Biochemist: Which surface of the target, a YebG family protein from Gammaproteobacteria, does this 93-residue minibinder cover?

The target sequence is: MIEIEYIVKDSKGVERLRTTEKKEADAYDRILDNAERLAELLRSDQVLPTLPETDLEELTIYLARNARDIERILKGKPVERETSGSTGESDKVTPIKTTG

The starting binder is: NPNMTLEVAVERAPAGGPGADDAYPYYATITLVASAEDADAFARWFIRFLEENQGNRLQISIKRRVRRYRIPFRSEEEARRFVRRFLRRYRAQ

Modelled complex:
């Protein structure tokens, strides 16, 4: 029986997620990859060129995390969370790993 | 595999680093640069290898196409012995 821990890092090597769930790690790695591609597009087209880098990262990660909603908006479809506030379900919440 | 780069090292943990374990200060570290598909295939094979040969903790670091597989050991000699077994088995497949 092997205990496995996954550490997902961004392109700068900063730890963004630590989990024992491979699917969660893989999904988050894809989000970071897509976010970086979005950021590169925005930089290349000089969209909001004075935006601080950390704000750009936060924005592009948000867009990548919510890609399904973004796709629906671009297709003229309703966003499924219009009854907002109901699933304040941060049940798995705790993003901070402090045990060393 | 020409699309895959694999490096192996024995390392000592920096003193006081995050997750430092005084009882297990040495690591065998495998650094893999590969596609996600190739990295997954390696991981499946490597997990089987670990189950046959060594203990029960593995840390996998994911940074794009770079994966680092770290296995802790009590001594440098144990880590080096592990690396020799790993290389022997990896090259024979």
């Amino acid at each position: 029986m092997i205990e496995i821990e996954y550490i997902v890092k961004d392109s700068k090597g900063v730890e963004r997620l630590r989990t024992t769930e491979k699917k969660e790690a893989d999904a988050y790695d894809r989000i970071l990859d897509n976010a970086e591609r979005l950021a590169e597009l925005l930089r290349s087209d000089q969209v909001l060129p004075t935006l601080p880098e950390t704000d750009l990262e936060e924005l592009t990660i948000y867009l990548a995390r919510n890609a399904r909603d973004i796709e629906r908006i671009l297709k003229g479809k309703p966003v499924e969370r219009e009854t907002s506030g109901s699933t304040g379900e941060s049940d798995k919440v705790t993003p901070i790993k402090t045990t060393g | 595999n020409p699309n895959m780069t694999l490096e192996v090292a024995v390392e000592r943990a920096p003193a006081g680093g995050p997750g430092a374990d005084d009882a297990y200060p040495y690591y065998a570290t495998i650094t893999l640069v590969a596609s996600a598909e190739d990295a997954d295939a390696f991981a499946r094979w490597f997990i089987r290898f670990l189950e046959e040969n060594q203990g029960n903790r593995l840390q996998i670091s994911i940074k794009r196409r770079v994966r680092r597989y770290r296995i802790p050991f009590r001594s440098e000699e144990e880590a080096r012995r592990f690396v020799r077994r790993f290389l022997r088995r990896y090259r024979a497949q």

Structural biologist: It covers the target's N-terminal strand and part of a nearby helix. Binder Leu58, Ile60 and Ile62, in strand 3, form backbone hydrogen bonds along target Glu3, Glu5, Ile7 and Lys9. From the binder's first helix, Ile47, Leu50 and Glu51 cover target Ile2 and Ile4, while Asp40 forms a salt bridge with target Lys22. All structures and outcomes here are computed, and only experiments could confirm them. Each variant is compared with the template, meaning the best design so far.

Biochemist: What happens with I60M?

Structural biologist: By the model, it is less likely to bind. Binder Ile60 rests against target Ile4 and Tyr6 while its backbone pairs with Glu5 and Ile7. The variant cannot be placed reliably. Methionine is longer and lacks the beta branching that favors strands, which may unsettle the pairing.

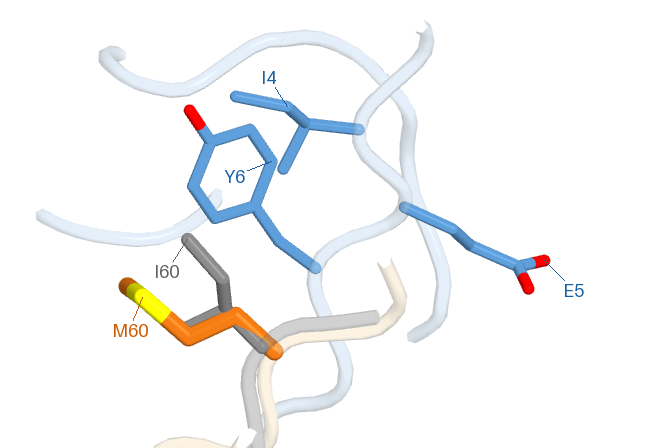
The I60M edit, with the old side chain in gray, the new one in orange, and target Ile4, Glu5 and Tyr6 in blue. Each close-up shows one of several predicted models, with close polar atoms joined by dashes; the discussion ignores those that don't recur across predictions.

Biochemist: And L58F?

Structural biologist: Predicted binding becomes less likely. Phenylalanine keeps leucine's backbone bonds to target Glu3 and Glu5 and its contact with Ile4, and also reaches Ile2. Binder Gln59 and Arg64 gain hydrogen bonds, but binder Ile62 loses target Val8. The ring may shift the strand's fit, though the contacts offer no clear explanation.

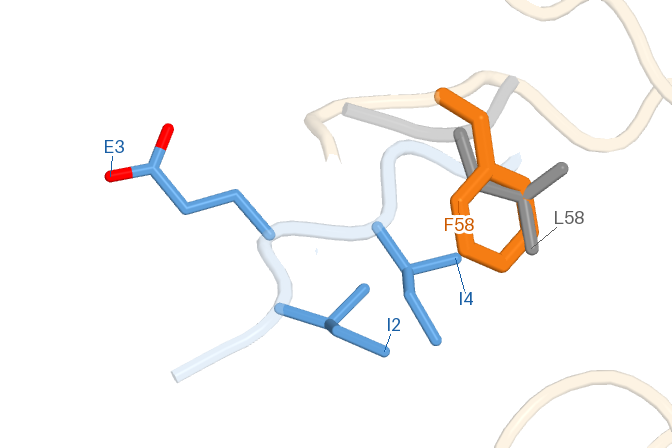
The L58F edit beside target Ile2, Glu3 and Ile4.

Biochemist: How does I60F fare?

Structural biologist: The model finds it far less likely to bind. No dependable arrangement replaces isoleucine's fit against target Ile4 and Tyr6. A rigid ring is probably too bulky where the two backbones must lie close.

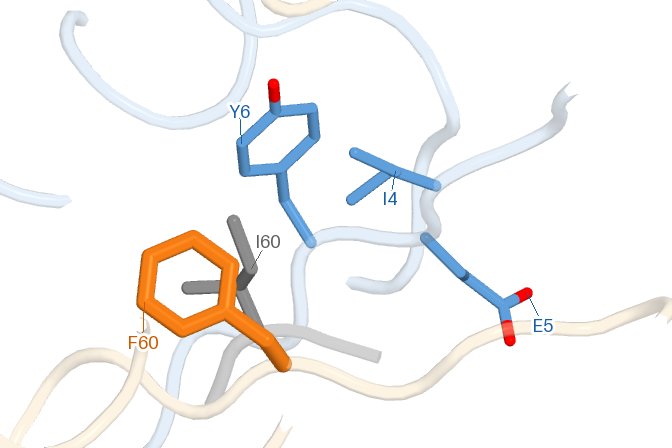
The I60F edit with target Ile4, Glu5 and Tyr6.

Biochemist: What about R64V, in the loop after strand 3?

Structural biologist: Binding is far less likely, by the model. Binder Arg64 only grazes target Asp29, Asp33 and Glu36, yet with valine the complex is uncertain. A positive charge near that acidic helix may help even without close contact.

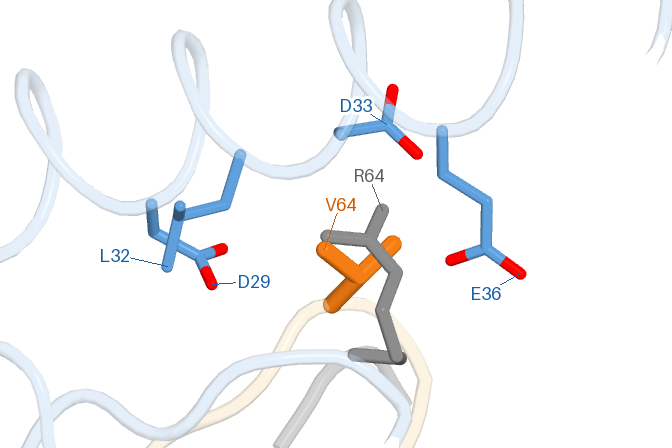
The R64V edit with target Asp29, Leu32, Asp33 and Glu36.

Biochemist: What does L58F/R67I do?

Structural biologist: It makes predicted binding far less likely. In the template, binder Leu58 meets target Ile4, and binder Arg67, in strand 4, brushes target Asp29. The variant has no reliable placement. L58F alone costs less, so losing arginine probably adds harm, although R67I is not seen separately.

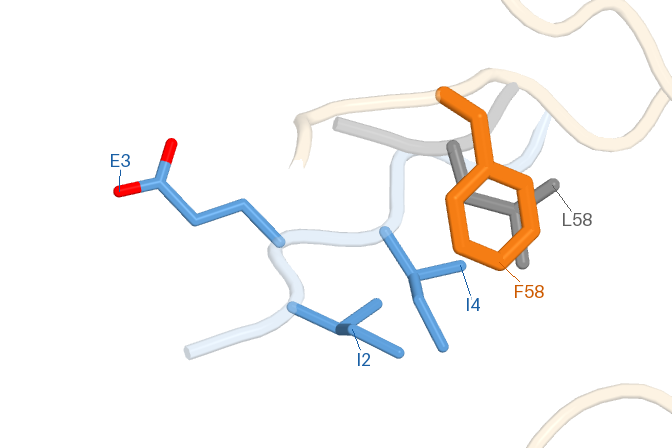
The L58F edit of this pair, with target Ile2, Glu3 and Ile4.

Biochemist: And L58K?

Structural biologist: This variant is much less likely to bind in the model. Leucine covers target Ile4, whereas lysine's contacts cannot be assigned with confidence. Burying a charge against that hydrocarbon side chain would presumably be costly.

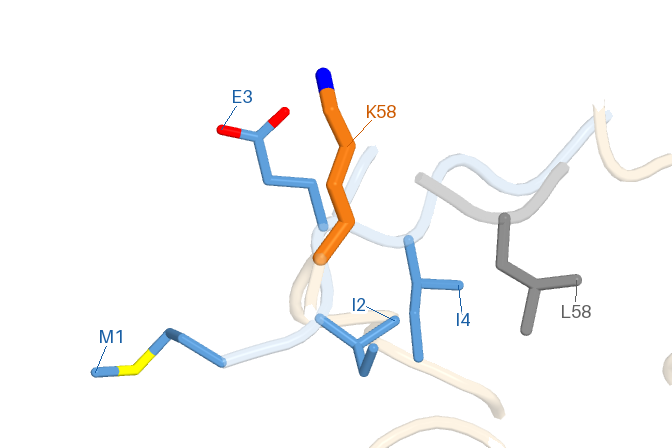
The L58K variant laid onto the template's pose, with target Met1, Ile2, Glu3 and Ile4.

Biochemist: How about I47M/L58A?

Structural biologist: The model rates it less likely to bind. Both original binder residues lean on target Ile4, and the variant's position is uncertain. Alanine may leave a gap and methionine may fit less snugly, but their effects cannot be separated.

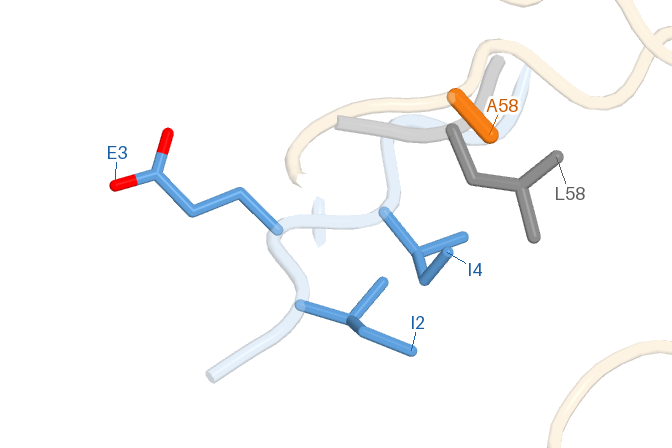
The L58A edit with target Ile2, Glu3 and Ile4.

Biochemist: What comes of I60V?

Structural biologist: It is more likely to bind, by the model, and becomes the template. Valine keeps the backbone bonds to target Glu5 and Ile7 and the contact with Tyr6, while giving up Ile4. It is beta-branched like isoleucine but one carbon smaller. Given the methionine and phenylalanine results, a compact side chain may let the strands settle together more comfortably.

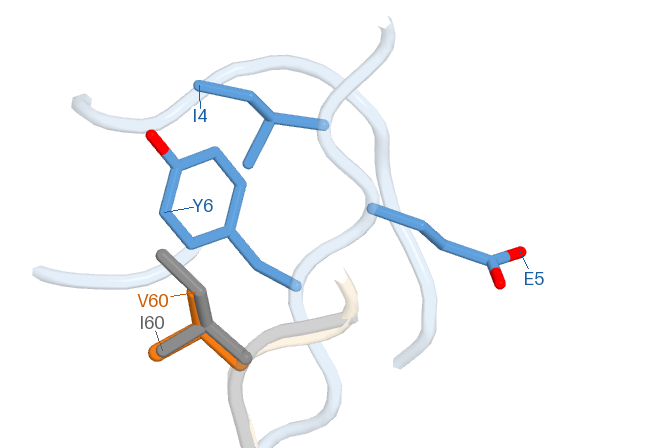
The I60V edit beside target Ile4, Glu5 and Tyr6.

Biochemist: With Val60 carried forward, what does N56R/I62G do?

Structural biologist: Modelled binding becomes far less likely. Binder position 56 only skims target Ile2 and Glu3 with either residue. Binder Ile62 pairs with target Ile7 and Lys9 and lies against Asp29, while glycine holds no lasting contact. Some new contacts form elsewhere, but binder Lys63 loses target Ser11 and binder Arg64 loses target Asp33. Flexible glycine plausibly frays the strand, though N56R may contribute.

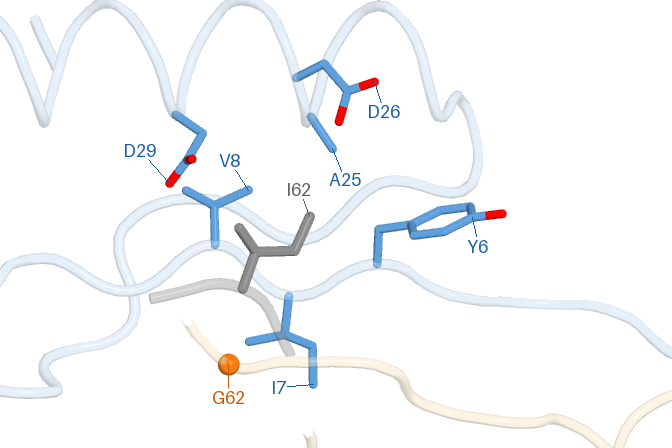
The I62G edit with target Tyr6, Ile7, Val8, Ala25, Asp26 and Asp29.

Biochemist: And R57M, in strand 3?

Structural biologist: The predicted chance of binding is about the same, so the template stays. Arginine's salt bridge with target Glu3 gives way to a glancing contact. That bridge seems to contribute little, perhaps because water competes for both charges.

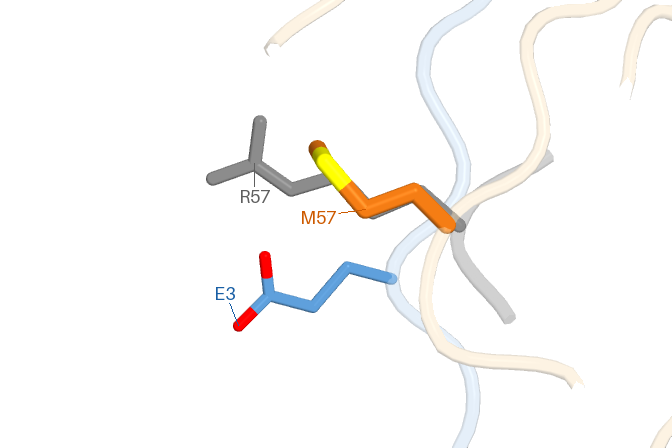
The R57M edit beside target Glu3.

Biochemist: What does L58K do on this template?

Structural biologist: Again, the model makes binding far less likely. Leucine pairs with target Glu3 and Glu5 and covers Ile4, while the lysine variant finds no convincing position. Binder Val60 apparently makes a charge here no easier to accommodate.

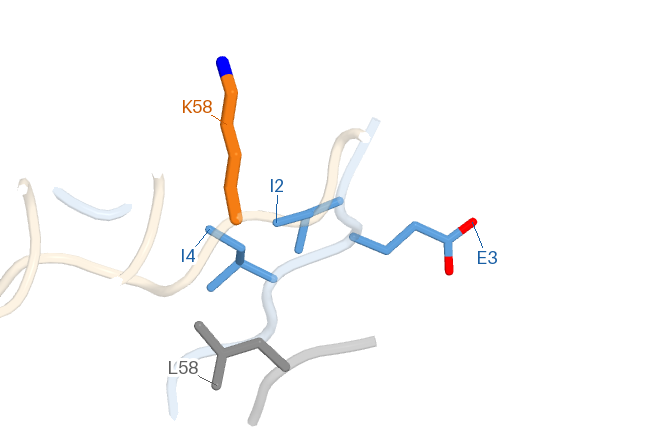
The L58K variant overlaid on the template's pose, with target Ile2, Glu3 and Ile4.

Biochemist: How does E51R/R64W compare?

Structural biologist: It is far less likely to bind, according to the model. In this template, binder Glu51 lies against target Ile2, and binder Arg64 forms a salt bridge with target Asp33. The new contacts are uncertain. Losing the charge at 64 would fit the R64V result, but either edit could be responsible.

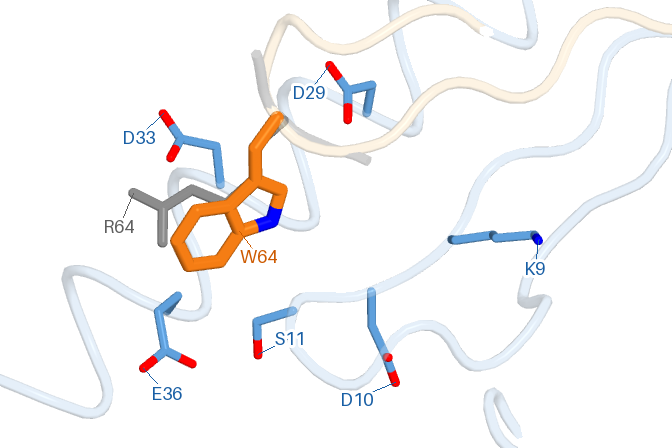
The R64W edit with target Lys9, Asp10, Ser11, Asp29, Asp33 and Glu36.

Biochemist: What about I47Y, in the first helix?

Structural biologist: By the model, binding is much less likely. Tyrosine keeps isoleucine's contact with target Ile4 and adds a hydrogen bond to target Tyr6, so the contacts do not explain the drop. The larger ring might strain the fit of the binder's helix.

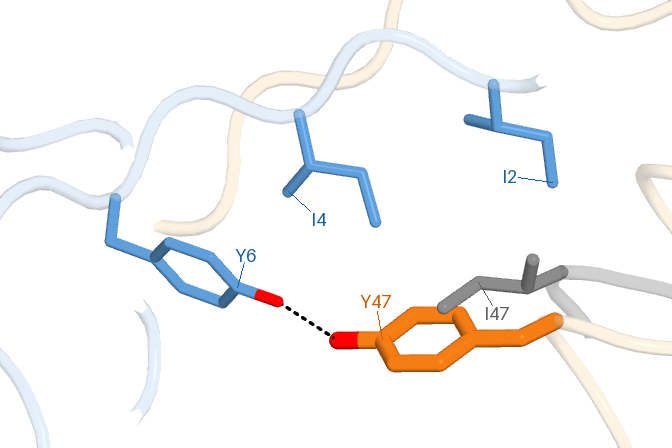
The I47Y edit with target Ile2, Ile4 and Tyr6.

Biochemist: And V60K?

Structural biologist: The prediction is that it is far less likely to bind. Valine sits against target Tyr6 in the middle of the paired strand, and with lysine no trustworthy complex emerges. A long, charged side chain probably suits neither the space nor its nonpolar character.

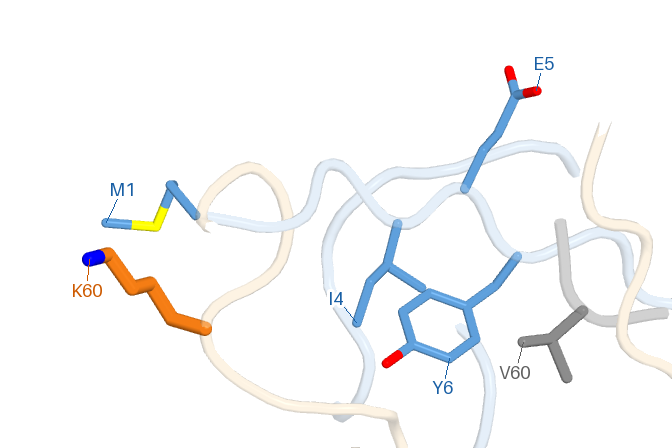
The V60K variant laid onto the template's pose, with target Met1, Ile4, Glu5 and Tyr6.

Biochemist: What is the result for L58H?

Structural biologist: Binding comes out far less likely in the model. Leucine's fit against target Ile4 has no well-defined replacement. Histidine is both polar and rigid, and alongside the other edits here it suggests a preference for an aliphatic side chain of leucine's size.

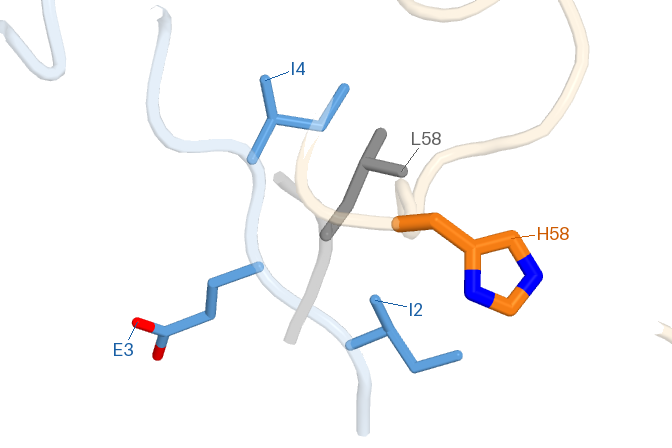
The L58H edit beside target Ile2, Glu3 and Ile4.

Biochemist: How does Q59E do?

Structural biologist: It is less likely to bind, by the model. Glutamine and glutamate both rest on target Ile7, so that contact does not account for it. The added negative charge may be repelled by nearby target Glu5.

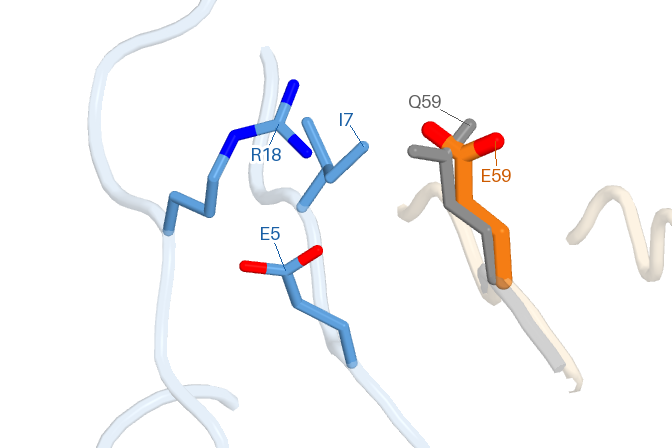
The Q59E edit with target Glu5, Ile7 and Arg18.

Biochemist: And K63E, at the end of strand 3?

Structural biologist: The model finds it about as likely to bind, and the template is unchanged. Lysine touches target Ser11 and hydrogen bonds to its backbone, whereas glutamate lies against target Lys9. A positive charge seems dispensable here, or one contact may offset the other.

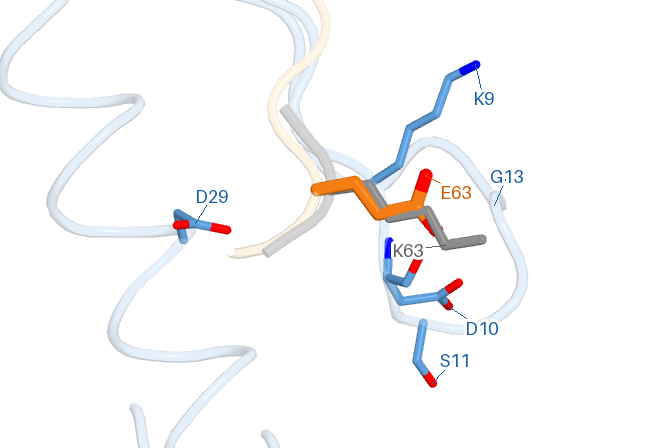
The K63E edit with target Lys9, Asp10, Ser11, Gly13 and Asp29.

Biochemist: What happens with E51Y/K63Q?

Structural biologist: Predicted binding is more likely, and both edits join the template. Binder Gln63 lies against target Lys9 and hydrogen bonds to the backbone of Asp10 as well as Ser11, lysine's earlier partner. A neutral amide is well suited to such exposed backbone. Binder Tyr51 touches target Ile2 more lightly than glutamate does, and binder Arg64 trades its salt bridge with target Asp33 for contact with Ser11. Glutamine offers the more visible explanation, but neither edit is isolated.

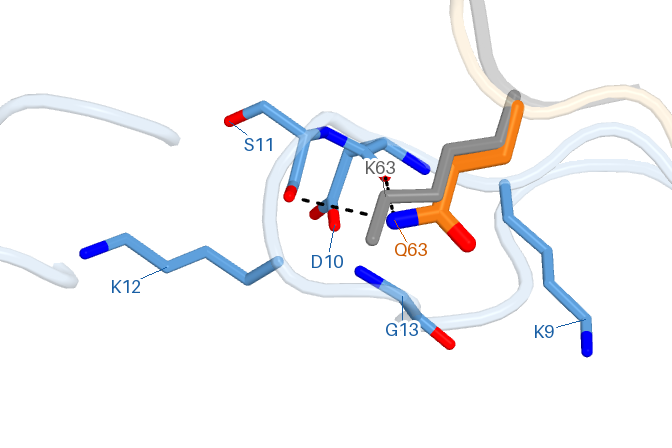
The K63Q edit with target Lys9, Asp10, Ser11, Lys12 and Gly13.

Biochemist: What about G55V, in the loop before strand 3?

Structural biologist: The model judges it more likely to bind, so it becomes the template. Glycine and valine both merely graze target Ile2, and binder Ile62 loses a contact with target Val8, which leaves the gain unexplained by contacts. Valine may restrict the loop and help position the strand.

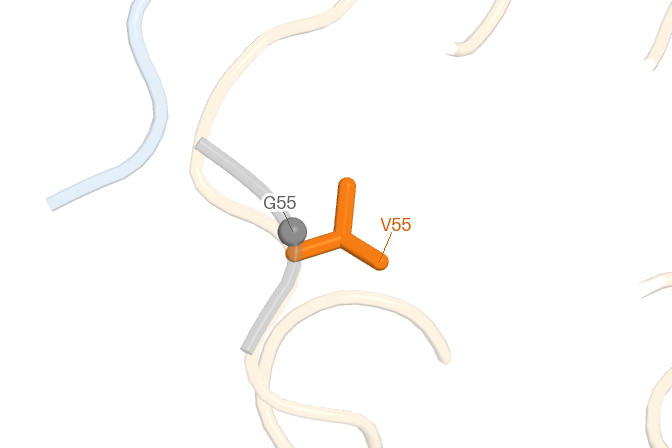
The G55V edit, with no target residue close enough to be drawn.

Biochemist: Which design is best overall?

Structural biologist: The one carrying E51Y/G55V/I60V/K63Q, which the model finds far more likely to bind than the start.

Its sequence is: NPNMTLEVAVERAPAGGPGADDAYPYYATITLVASAEDADAFARWFIRFLYENQVNRLQVSIQRRVRRYRIPFRSEEEARRFVRRFLRRYRAQ

Its interface is confidently predicted. The backbone pairing runs from target Glu3 to Lys9, and in this complex binder Tyr51 settles against target Met1 and Ile2.

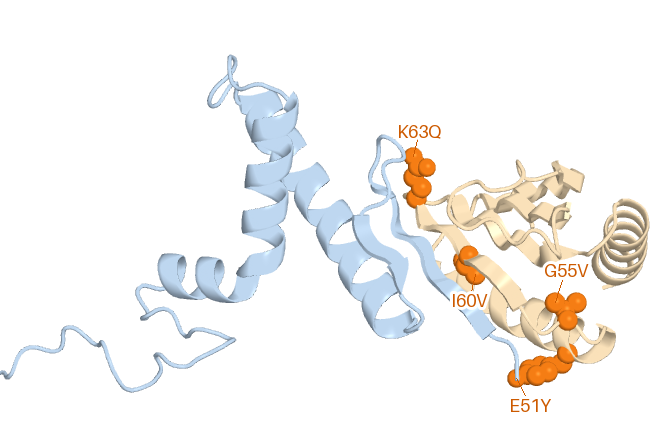
The whole final complex, with the target in pale blue, the binder in pale orange, and side chains that differ from the start as orange spheres.

Biochemist: So what does this target want from a binder?

Structural biologist: The predictions favor a strand that pairs with the target's N-terminal strand and carries modestly sized aliphatic side chains: binder Leu58 against target Ile4, Val60 against Tyr6, and Ile62 against Asp29. Binder Ile47 and Leu50 add nonpolar cover for target Ile4 and Ile2. Binder Asp40 keeps its salt bridge with target Lys22, though no variant tests it.

Around that core, they favor neutral glutamine over glutamate at binder position 59, valine over glycine at 55, Tyr51 together with Gln63, and arginine at 64. The charges at 57 and 63 appear to matter little.

They disfavor lysine or rings at 58 and 60, methionine at 60 and tyrosine at 47, and probably glycine at 62. Extra contacts alone are a poor guide, since a smaller side chain that preserves the strand pairing can be more likely to bind, by the model, than a larger one that touches more of the target.